The starting design was a 77-residue minibinder that laid two helices against a mobile element protein from Alphaproteobacteria.

Target: MKQYAGIDVSLEYSSVCVVDADGCIVREAKVLSEPDALIAWFAEHGVAMERIGLEACPLSQWLYAGMTKADLAVELIETRHARAAFRTMPVKTDKKDARGIAQLMRLGWFRPVHCKSLPAQEVRALLTARKLIQGKLHDIE

Starting binder: GLSRRERRRLRRRKRRLARRLIYQAFKEMMREIEEVLEKADDDGDDGDSRKKTRSKIISIIKSALNLIDAILALVLN

Co-folded model of the target and the binder:
Amino acid sequence: MKQYAGIDVSLEYSSVCVVDADGCIVREAKVLSEPDALIAWFAEHGVAMERIGLEACPLSQWLYAGMTKADLAVELIETRHARAAFRTMPVKTDKKDARGIAQLMRLGWFRPVHCKSLPAQEVRALLTARKLIQGKLHDIE
Amino acid sequence: GLSRRERRRLRRRKRRLARRLIYQAFKEMMREIEEVLEKADDDGDDGDSRKKTRSKIISIIKSALNLIDAILALVLN
């Protein structure tokens, strides 16, 4: 049975949605936005994904690199294309997030992107900023 | 004046608001960086173009961090 996933990346936790070939939601979760956490989650899920979609953004490029090394079937998709697909020819989904991305993966309605990766200096700056922001959020909890 | 219970409720509401605004600021920061990267793909790879792109990305990150500090100061005083 083929399954497809979409991931909506955020600061601390990413939303993950898995759909089957008919588009029915199999599972949804919040998973820490780090490569090892996502790799572990998909391993525990126990069914290999046919495709895992990530909307291209600076943080998702970091996640994509780790997930690809773990042989997960992950694809980066263009932000503009994903938004256009939802607006002009939307699948039956209420959200432009993990559920919508999972449906794009199921339907094959995406353009894989090979974005220029952020240079290492800019990646370090982004991850440092993420850690600082996480600390500020934890301090006010 | 506010009772002890009312002050606790206000602090919790302020913390929830601050958290929402910080998550939104981070999301906007990522969107802005992606737009810069998409435009850089159109402009080519010369050294001056890369320096300009790096400067824009660093500026976006600094602005987002400044905004987050302002949110903390205004909402949580």
């Amino acid at each position: 049975m083929k399954q497809y996933a979409g991931i909506d990346v955020s600061l601390e936790y990413s939303s993950v949605c898995v759909v089957d070939a008919d588009g029915c939601i199999v599972r949804e979760a919040k998973v820490l936005s780090e490569p090892d956490a996502l790799i572990a989650w998909f391993a525990e899920h126990g069914v290999a994904m046919e495709r895992i979609g990530l909307e291209a953004c600076p943080l998702s490029q970091w996640l994509y690199a780790g997930m690809t090394k773990a042989d997960l079937a992950v694809e980066l998709i263009e932000t503009r294309h994903a938004r256009a697909a939802f607006r002009t020819m939307p699948v039956k989904t209420d959200k432009k997030d993990a559920r919508g991305i999972a449906q794009l993966m199921r339907l094959g309605w995406f353009r894989p992107v090979h974005c220029k990766s952020l240079p290492a200096q800019e990646v370090r700056a982004l991850l440092t900023a993420r850690k600082l922001i996480q600390g500020k959020l934890h301090d006010i909890e | 004046g506010l009772s002890r219970r009312e002050r606790r409720r206000l602090r919790r509401r302020k913390r929830r608001l601050a958290r929402r605004l910080i998550y939104q600021a981070f999301k906007e920061m990522m969107r802005e960086i992606e737009e810069v990267l998409e435009k850089a793909d159109d402009d080519g790879d010369d050294g001056d173009s890369r320096k300009k792109t790096r400067s824009k990305i660093i500026s976006i990150i600094k602005s987002a961090l400044n905004l987050i500090d302002a949110i903390l100061a205004l909402v949580l005083n």

Binder helix 1 ran from target I140 and L137, past L11, to the patch around P58. Helix 2 followed the target helix carrying E122, A125, A129, I133 and K136. Contacts were mostly hydrophobic, with salt bridges from binder R19, R54 and D69 to target E141, E122 and K136, respectively. All structures and binding effects here were computed, and none has been tested experimentally.

The best design so far, initially this one, served as the template for each mutant.

## Mutant 1: R19N

Binder R19 lay against target L137 and I140 and formed a salt bridge with E141. Asparagine was predicted to diminish binding sharply. The mutant could not be placed reliably, but a short, neutral side chain probably lacked both the reach and the charge for this site.

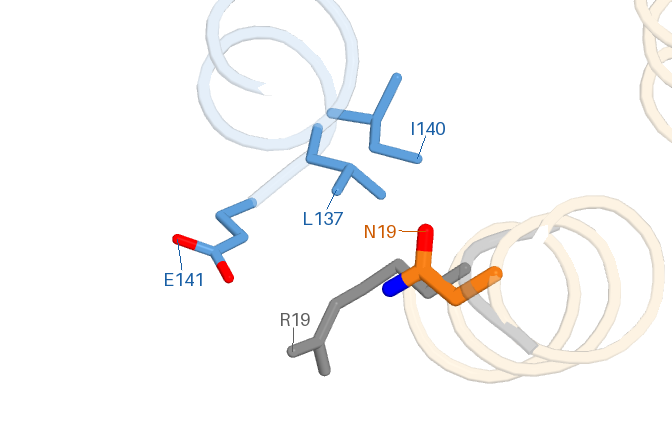
R19N laid onto the earlier pose near target L137, I140 and E141, with the old side chain gray, the new one orange and target residues blue. Dashes in these pictures mark polar contacts in a single prediction; only those that persist from model to model count as bonds in the text.

## Mutant 2: I68A

I68, on binder helix 2, touched target I133. Predicted binding diminished with alanine, and the pose became uncertain. A lone methyl group presumably left that hydrophobic surface poorly covered.

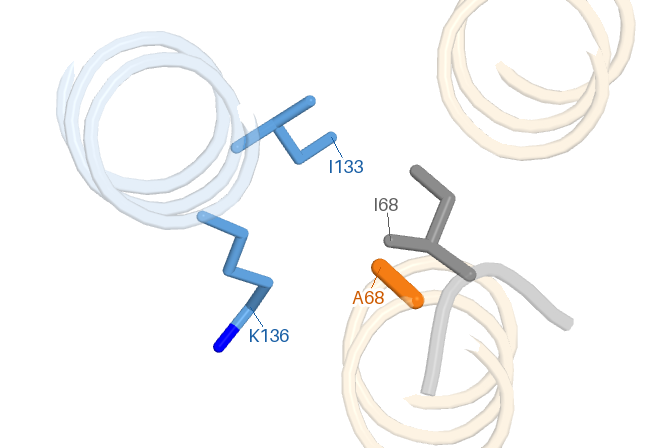
I68A beside target I133 and K136.

## Mutant 3: L37F

Binder L37 rested on L118 in a target loop. Phenylalanine was predicted to diminish binding. No dependable pose emerged, so crowding by the rigid ring is only a guess.

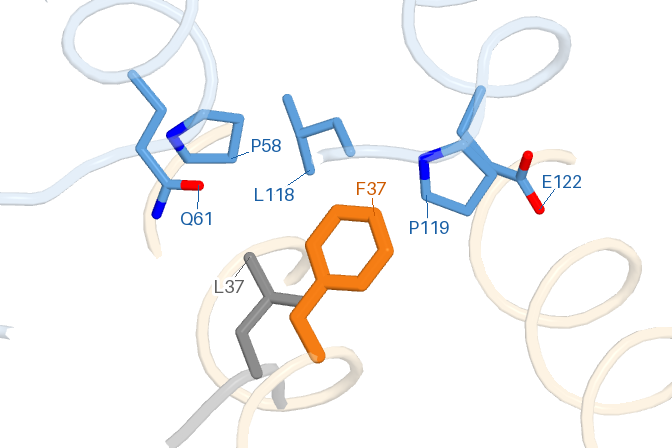
L37F with target P58, L118 and E122.

## Mutant 4: L72V

Near the end of helix 2, binder L72 contacted target K136 and I140. Shortening it to valine was predicted to boost binding, and this became the template. V72 kept both partners and binder V75 came onto I140, although binder R15 lost its hydrogen bond to the I140 backbone. The smaller side chain may have let the helix end settle closer.

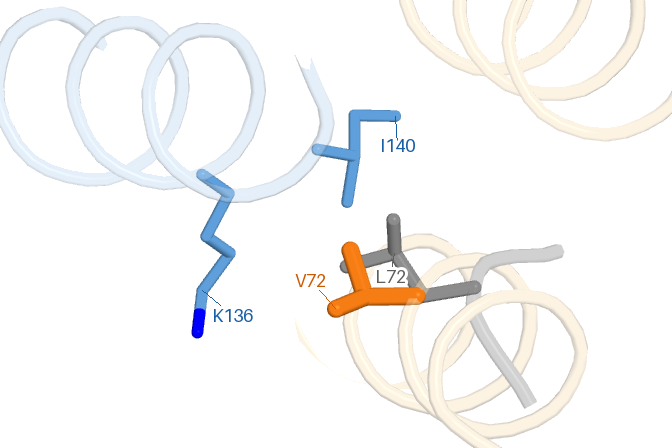
L72V next to target K136 and I140.

## Mutant 5: R19L

In the new template, binder R19 touched target L137 and I140 and hydrogen-bonded to the L137 backbone. With leucine, predicted binding diminished steeply and no convincing pose remained. Leucine suits nonpolar neighbors, but its side chain cannot donate a hydrogen bond, which may have mattered here.

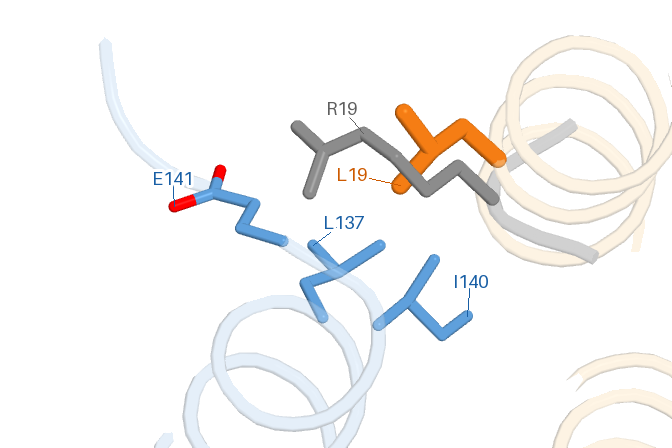
R19L near target L137, I140 and E141.

## Mutant 6: I22Y

Binder I22, on helix 1, sat against target L137. Tyrosine was predicted to diminish binding greatly. The placement was unreliable, though a long ring with a polar tip plausibly fitted badly into a space suited to isoleucine.

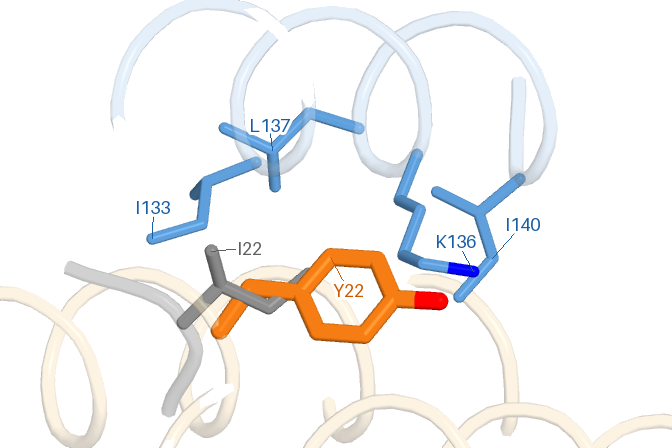
I22Y among target I133, K136, L137 and I140.

## Mutant 7: F26I

The ring of binder F26 bridged target L11, L59 and I133. The prediction for isoleucine was severely diminished binding, with no trustworthy pose. Although still hydrophobic, a shorter, branched side chain probably could not fill that space as the ring did.

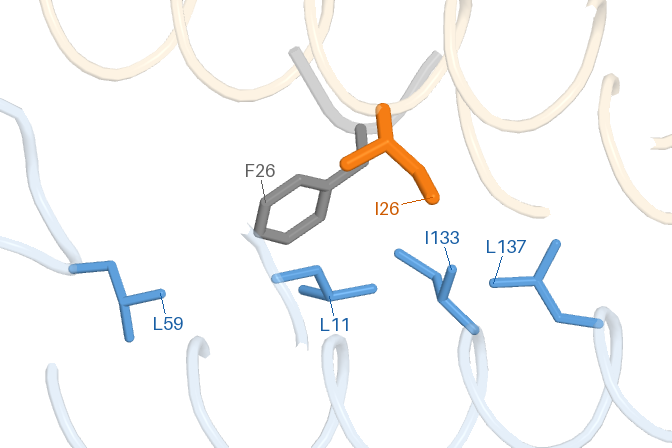
F26I facing target L11, L59, I133 and L137.

## Mutant 8: R19F

This edit replaced binder R19, with its contacts to target L137 and I140 and its backbone hydrogen bond, by phenylalanine. Binding was predicted to diminish heavily, and the pose was doubtful. Taken with asparagine and leucine, this suggested that neither polarity nor bulk alone could replace arginine's long stem and charged, hydrogen-bonding tip.

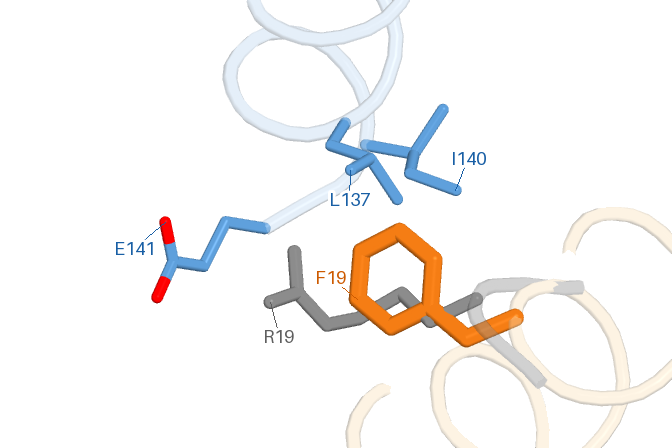
R19F laid onto the earlier pose by target L137, I140 and E141.

## Mutant 9: L65H

Midway along helix 2, binder L65 nestled against target A129, L132 and I133. Histidine strongly diminished predicted binding. The model gave no firm placement, but burying polar ring nitrogens against these nonpolar residues would likely be costly.

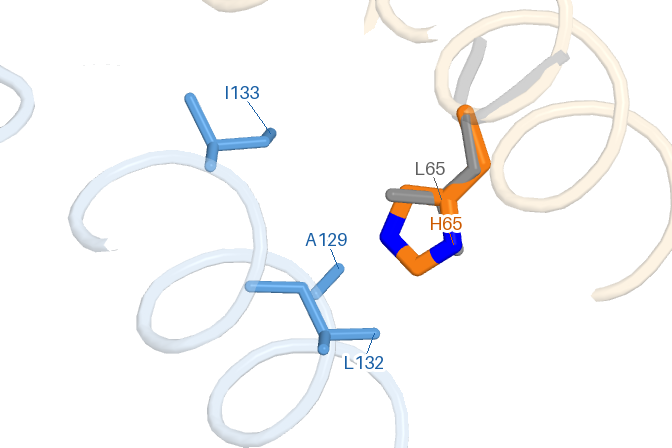
L65H opposite target A129, L132 and I133.

## Mutant 10: L65Y

Tyrosine was next to replace binder L65 on the same patch of target A129, L132 and I133. It too was predicted to diminish binding by a wide margin, leaving the pose unresolved. Both replacements were rings with polar atoms, so shape, polarity or both could have been responsible.

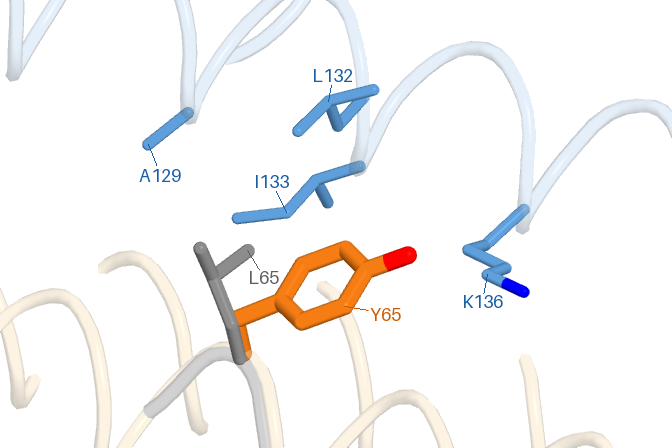
L65Y with target A129, L132, I133 and K136.

## Mutant 11: I68F

Binder I68 now touched target K136 as well as I133. Enlarging it to phenylalanine was predicted to diminish binding drastically, again without a credible pose. Since alanine had also lost ground, the site appeared to favor a medium-sized aliphatic residue.

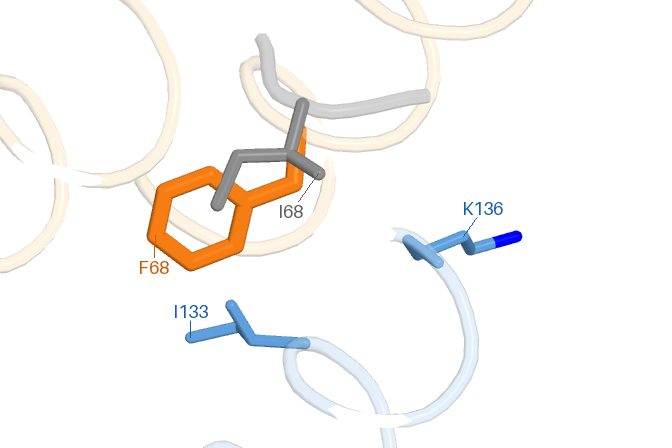
I68F alongside target I133 and K136.

## Mutant 12: R54F

Early in helix 2, binder R54 leaned on target E122, though their original salt bridge was absent from this template. Phenylalanine was predicted to boost binding and was carried forward with L72V. F54 contacted both Q121 and E122, perhaps by covering the nonpolar stems of their side chains.

Elsewhere, binder M29 reached target I133, binder E34 met P58, and binder I61 took over A129 from L65, while a salt bridge between binder E38 and target R80 disappeared. Some of the benefit may have come from this resettling.

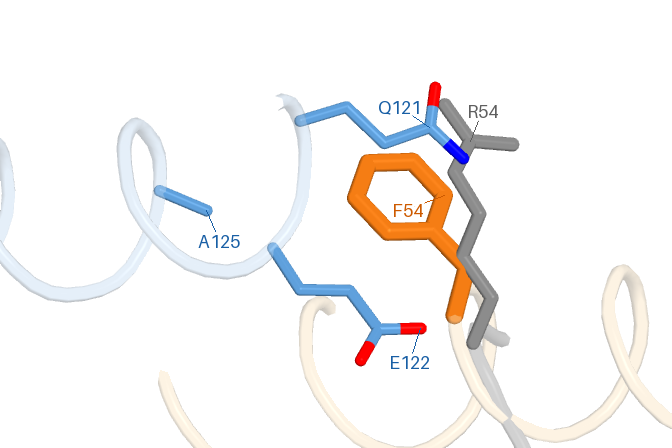
R54F by target Q121, E122 and A125.

## Mutant 13: I22F

Binder I22, still against target L137, was changed to phenylalanine. Predicted binding diminished dramatically. The ring reached K136 and I140 as well as L137, but binder R19 lost its contact with I140. Together with the tyrosine result, this pointed to ring bulk, rather than just a hydroxyl, as the likely problem.

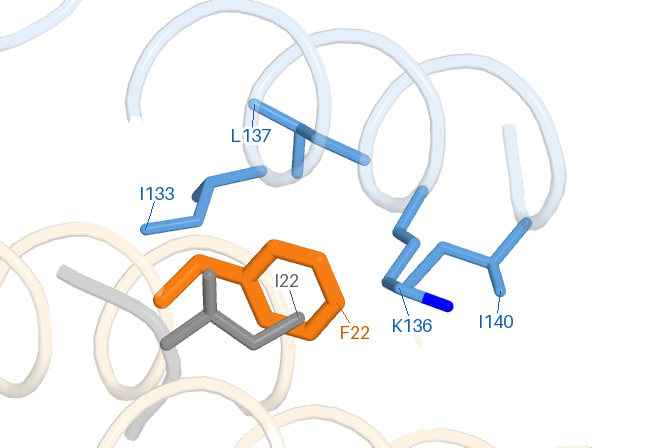
I22F amid target I133, K136, L137 and I140.

## Mutant 14: V75H

Binder V75, near the C-terminus, touched target I140. Histidine left predicted binding essentially unchanged, so the template kept valine. H75 made the same contact, and this peripheral position was probably exposed enough to tolerate a polar ring.

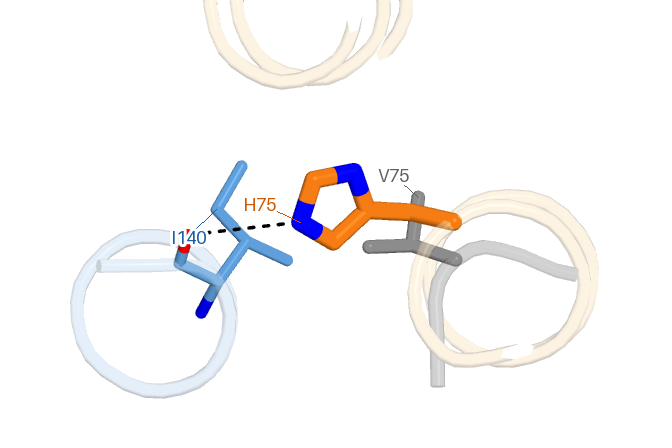
V75H beside target I140.

## Mutant 15: D41E

On helix 1, binder D41 contacted target K116. Lengthening it to glutamate made no appreciable difference to predicted binding and was not retained. E41 only grazed H114 and K116, suggesting that the extra reach found little to grip.

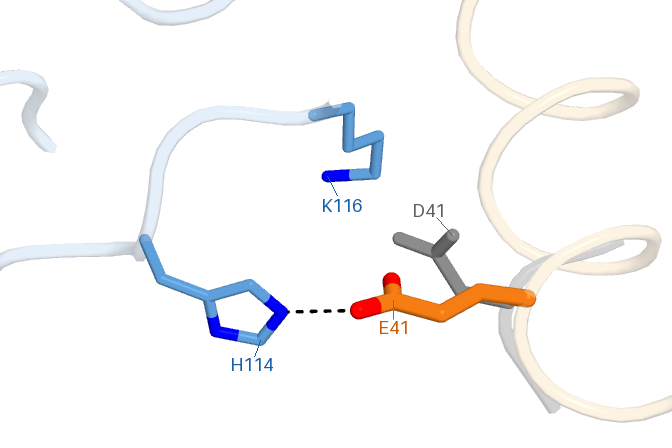
D41E near target H114 and K116.

## Mutant 16: F26M

In the current template, binder F26 contacted target L11. Methionine was predicted to diminish binding. M26 touched L11 and I133, and binder M30 also reached L11, but binder Y23 lost L11 and M29 lost I133. Contacts along helix 2 shifted too. A flexible chain apparently supported the surrounding packing less well than the ring.

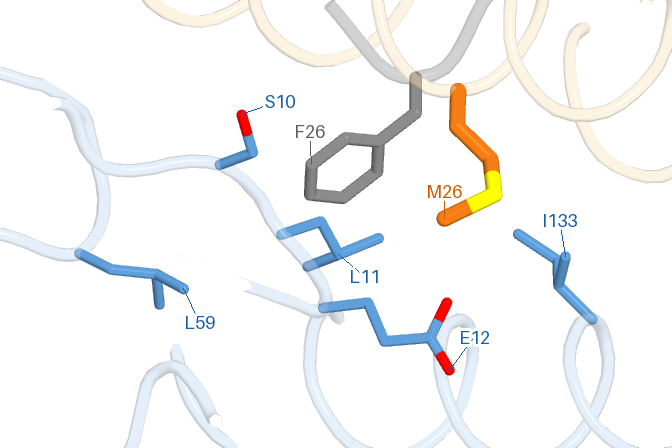
F26M with target L11, L59 and I133.

## Mutant 17: F26V

Valine then replaced binder F26 against target L11. Once more, the model predicted diminished binding. V26 touched L11 and I133, and binder M30 gained L11, while Y23 and M29 lost the same contacts as with methionine. Every aliphatic replacement had fared worse, consistent with a need for a broad, flat side chain.

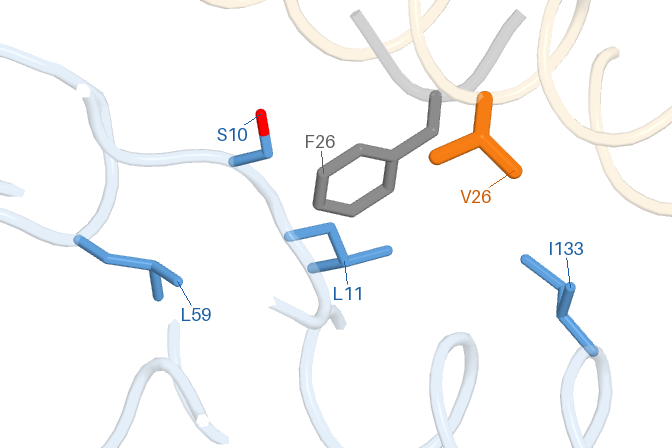
F26V near target S10, L11, L59 and I133.

## Mutant 18: F54M

Binder F54 covered target Q121 and E122. Swapping it for methionine diminished predicted binding. M54 kept both partners, but binder R50 lost a salt bridge with E122, and binder E34 moved from target P58 to A56. Phenylalanine's advantage over both arginine and methionine suggested that a rigid ring suited this surface better than a flexible chain.

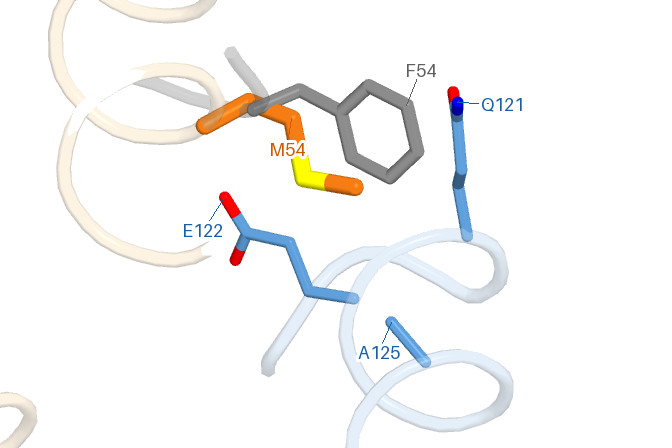
F54M against target Q121, E122 and A125.

## Mutant 19: I33W

Binder I33, on helix 1, touched target P58. Tryptophan was predicted to boost binding and was kept. W33 retained P58 and extended to A125 and L126, probably filling space that isoleucine could not reach. Binder Y23 gained a hydrogen bond to target E12, and binder E34 shifted from P58 to A56. These changes evidently outweighed binder R50 losing its P119 contact and E122 salt bridge.

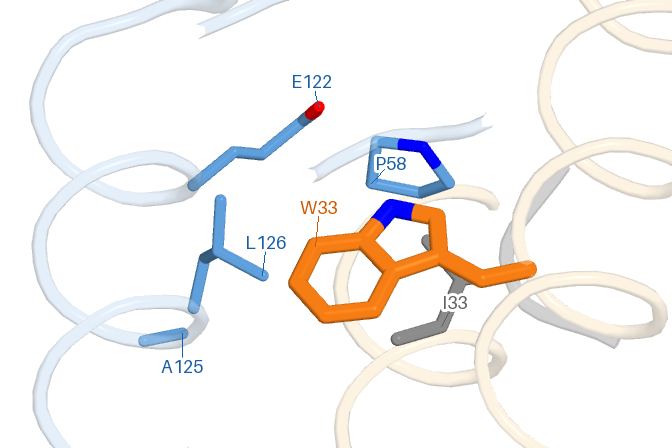
I33W among target P58, E122, A125 and L126.

## The final design

The best design overall was L72V/R54F/I33W, which had a confidently modeled interface and was predicted to boost binding greatly over the start.

Final binder: GLSRRERRRLRRRKRRLARRLIYQAFKEMMREWEEVLEKADDDGDDGDSRKKTFSKIISIIKSALNLIDAIVALVLN

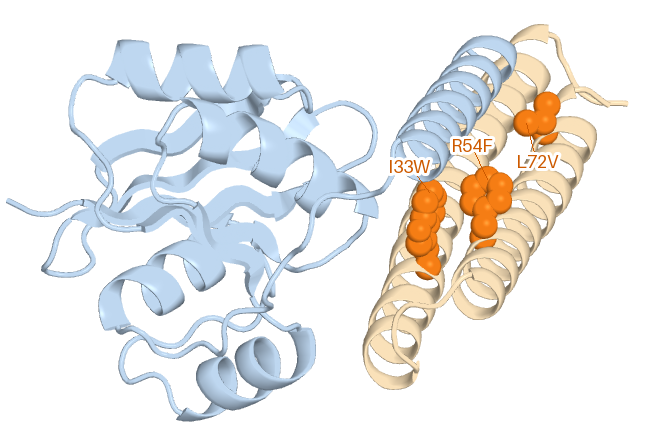
The final complex, with the target pale blue, the binder pale orange and side chains that differ from the start as orange spheres.

## What the target wants

The predictions favored a hydrophobic interface with closely matched side-chain shapes. Large aromatics suited binder position 26 by target L11 and L59, position 33 across P58, A125 and L126, and position 54 over Q121 and E122. Along the target stretch from L132 to I140, aliphatic residues were preferred: binder I22, L65, I68 and the compact V72. Binder R19, beside L137 and I140, outperformed every replacement tried.

Binder Y23, M30 and D69 also contributed contacts, the last a salt bridge with target K136, but were never varied. Peripheral positions 41 and 75 tolerated the edits tried.

The models argued against rings at binder positions 22, 37, 65 and 68, against trimming I68 to alanine, and against giving up R19 or the rings at 26 and 54.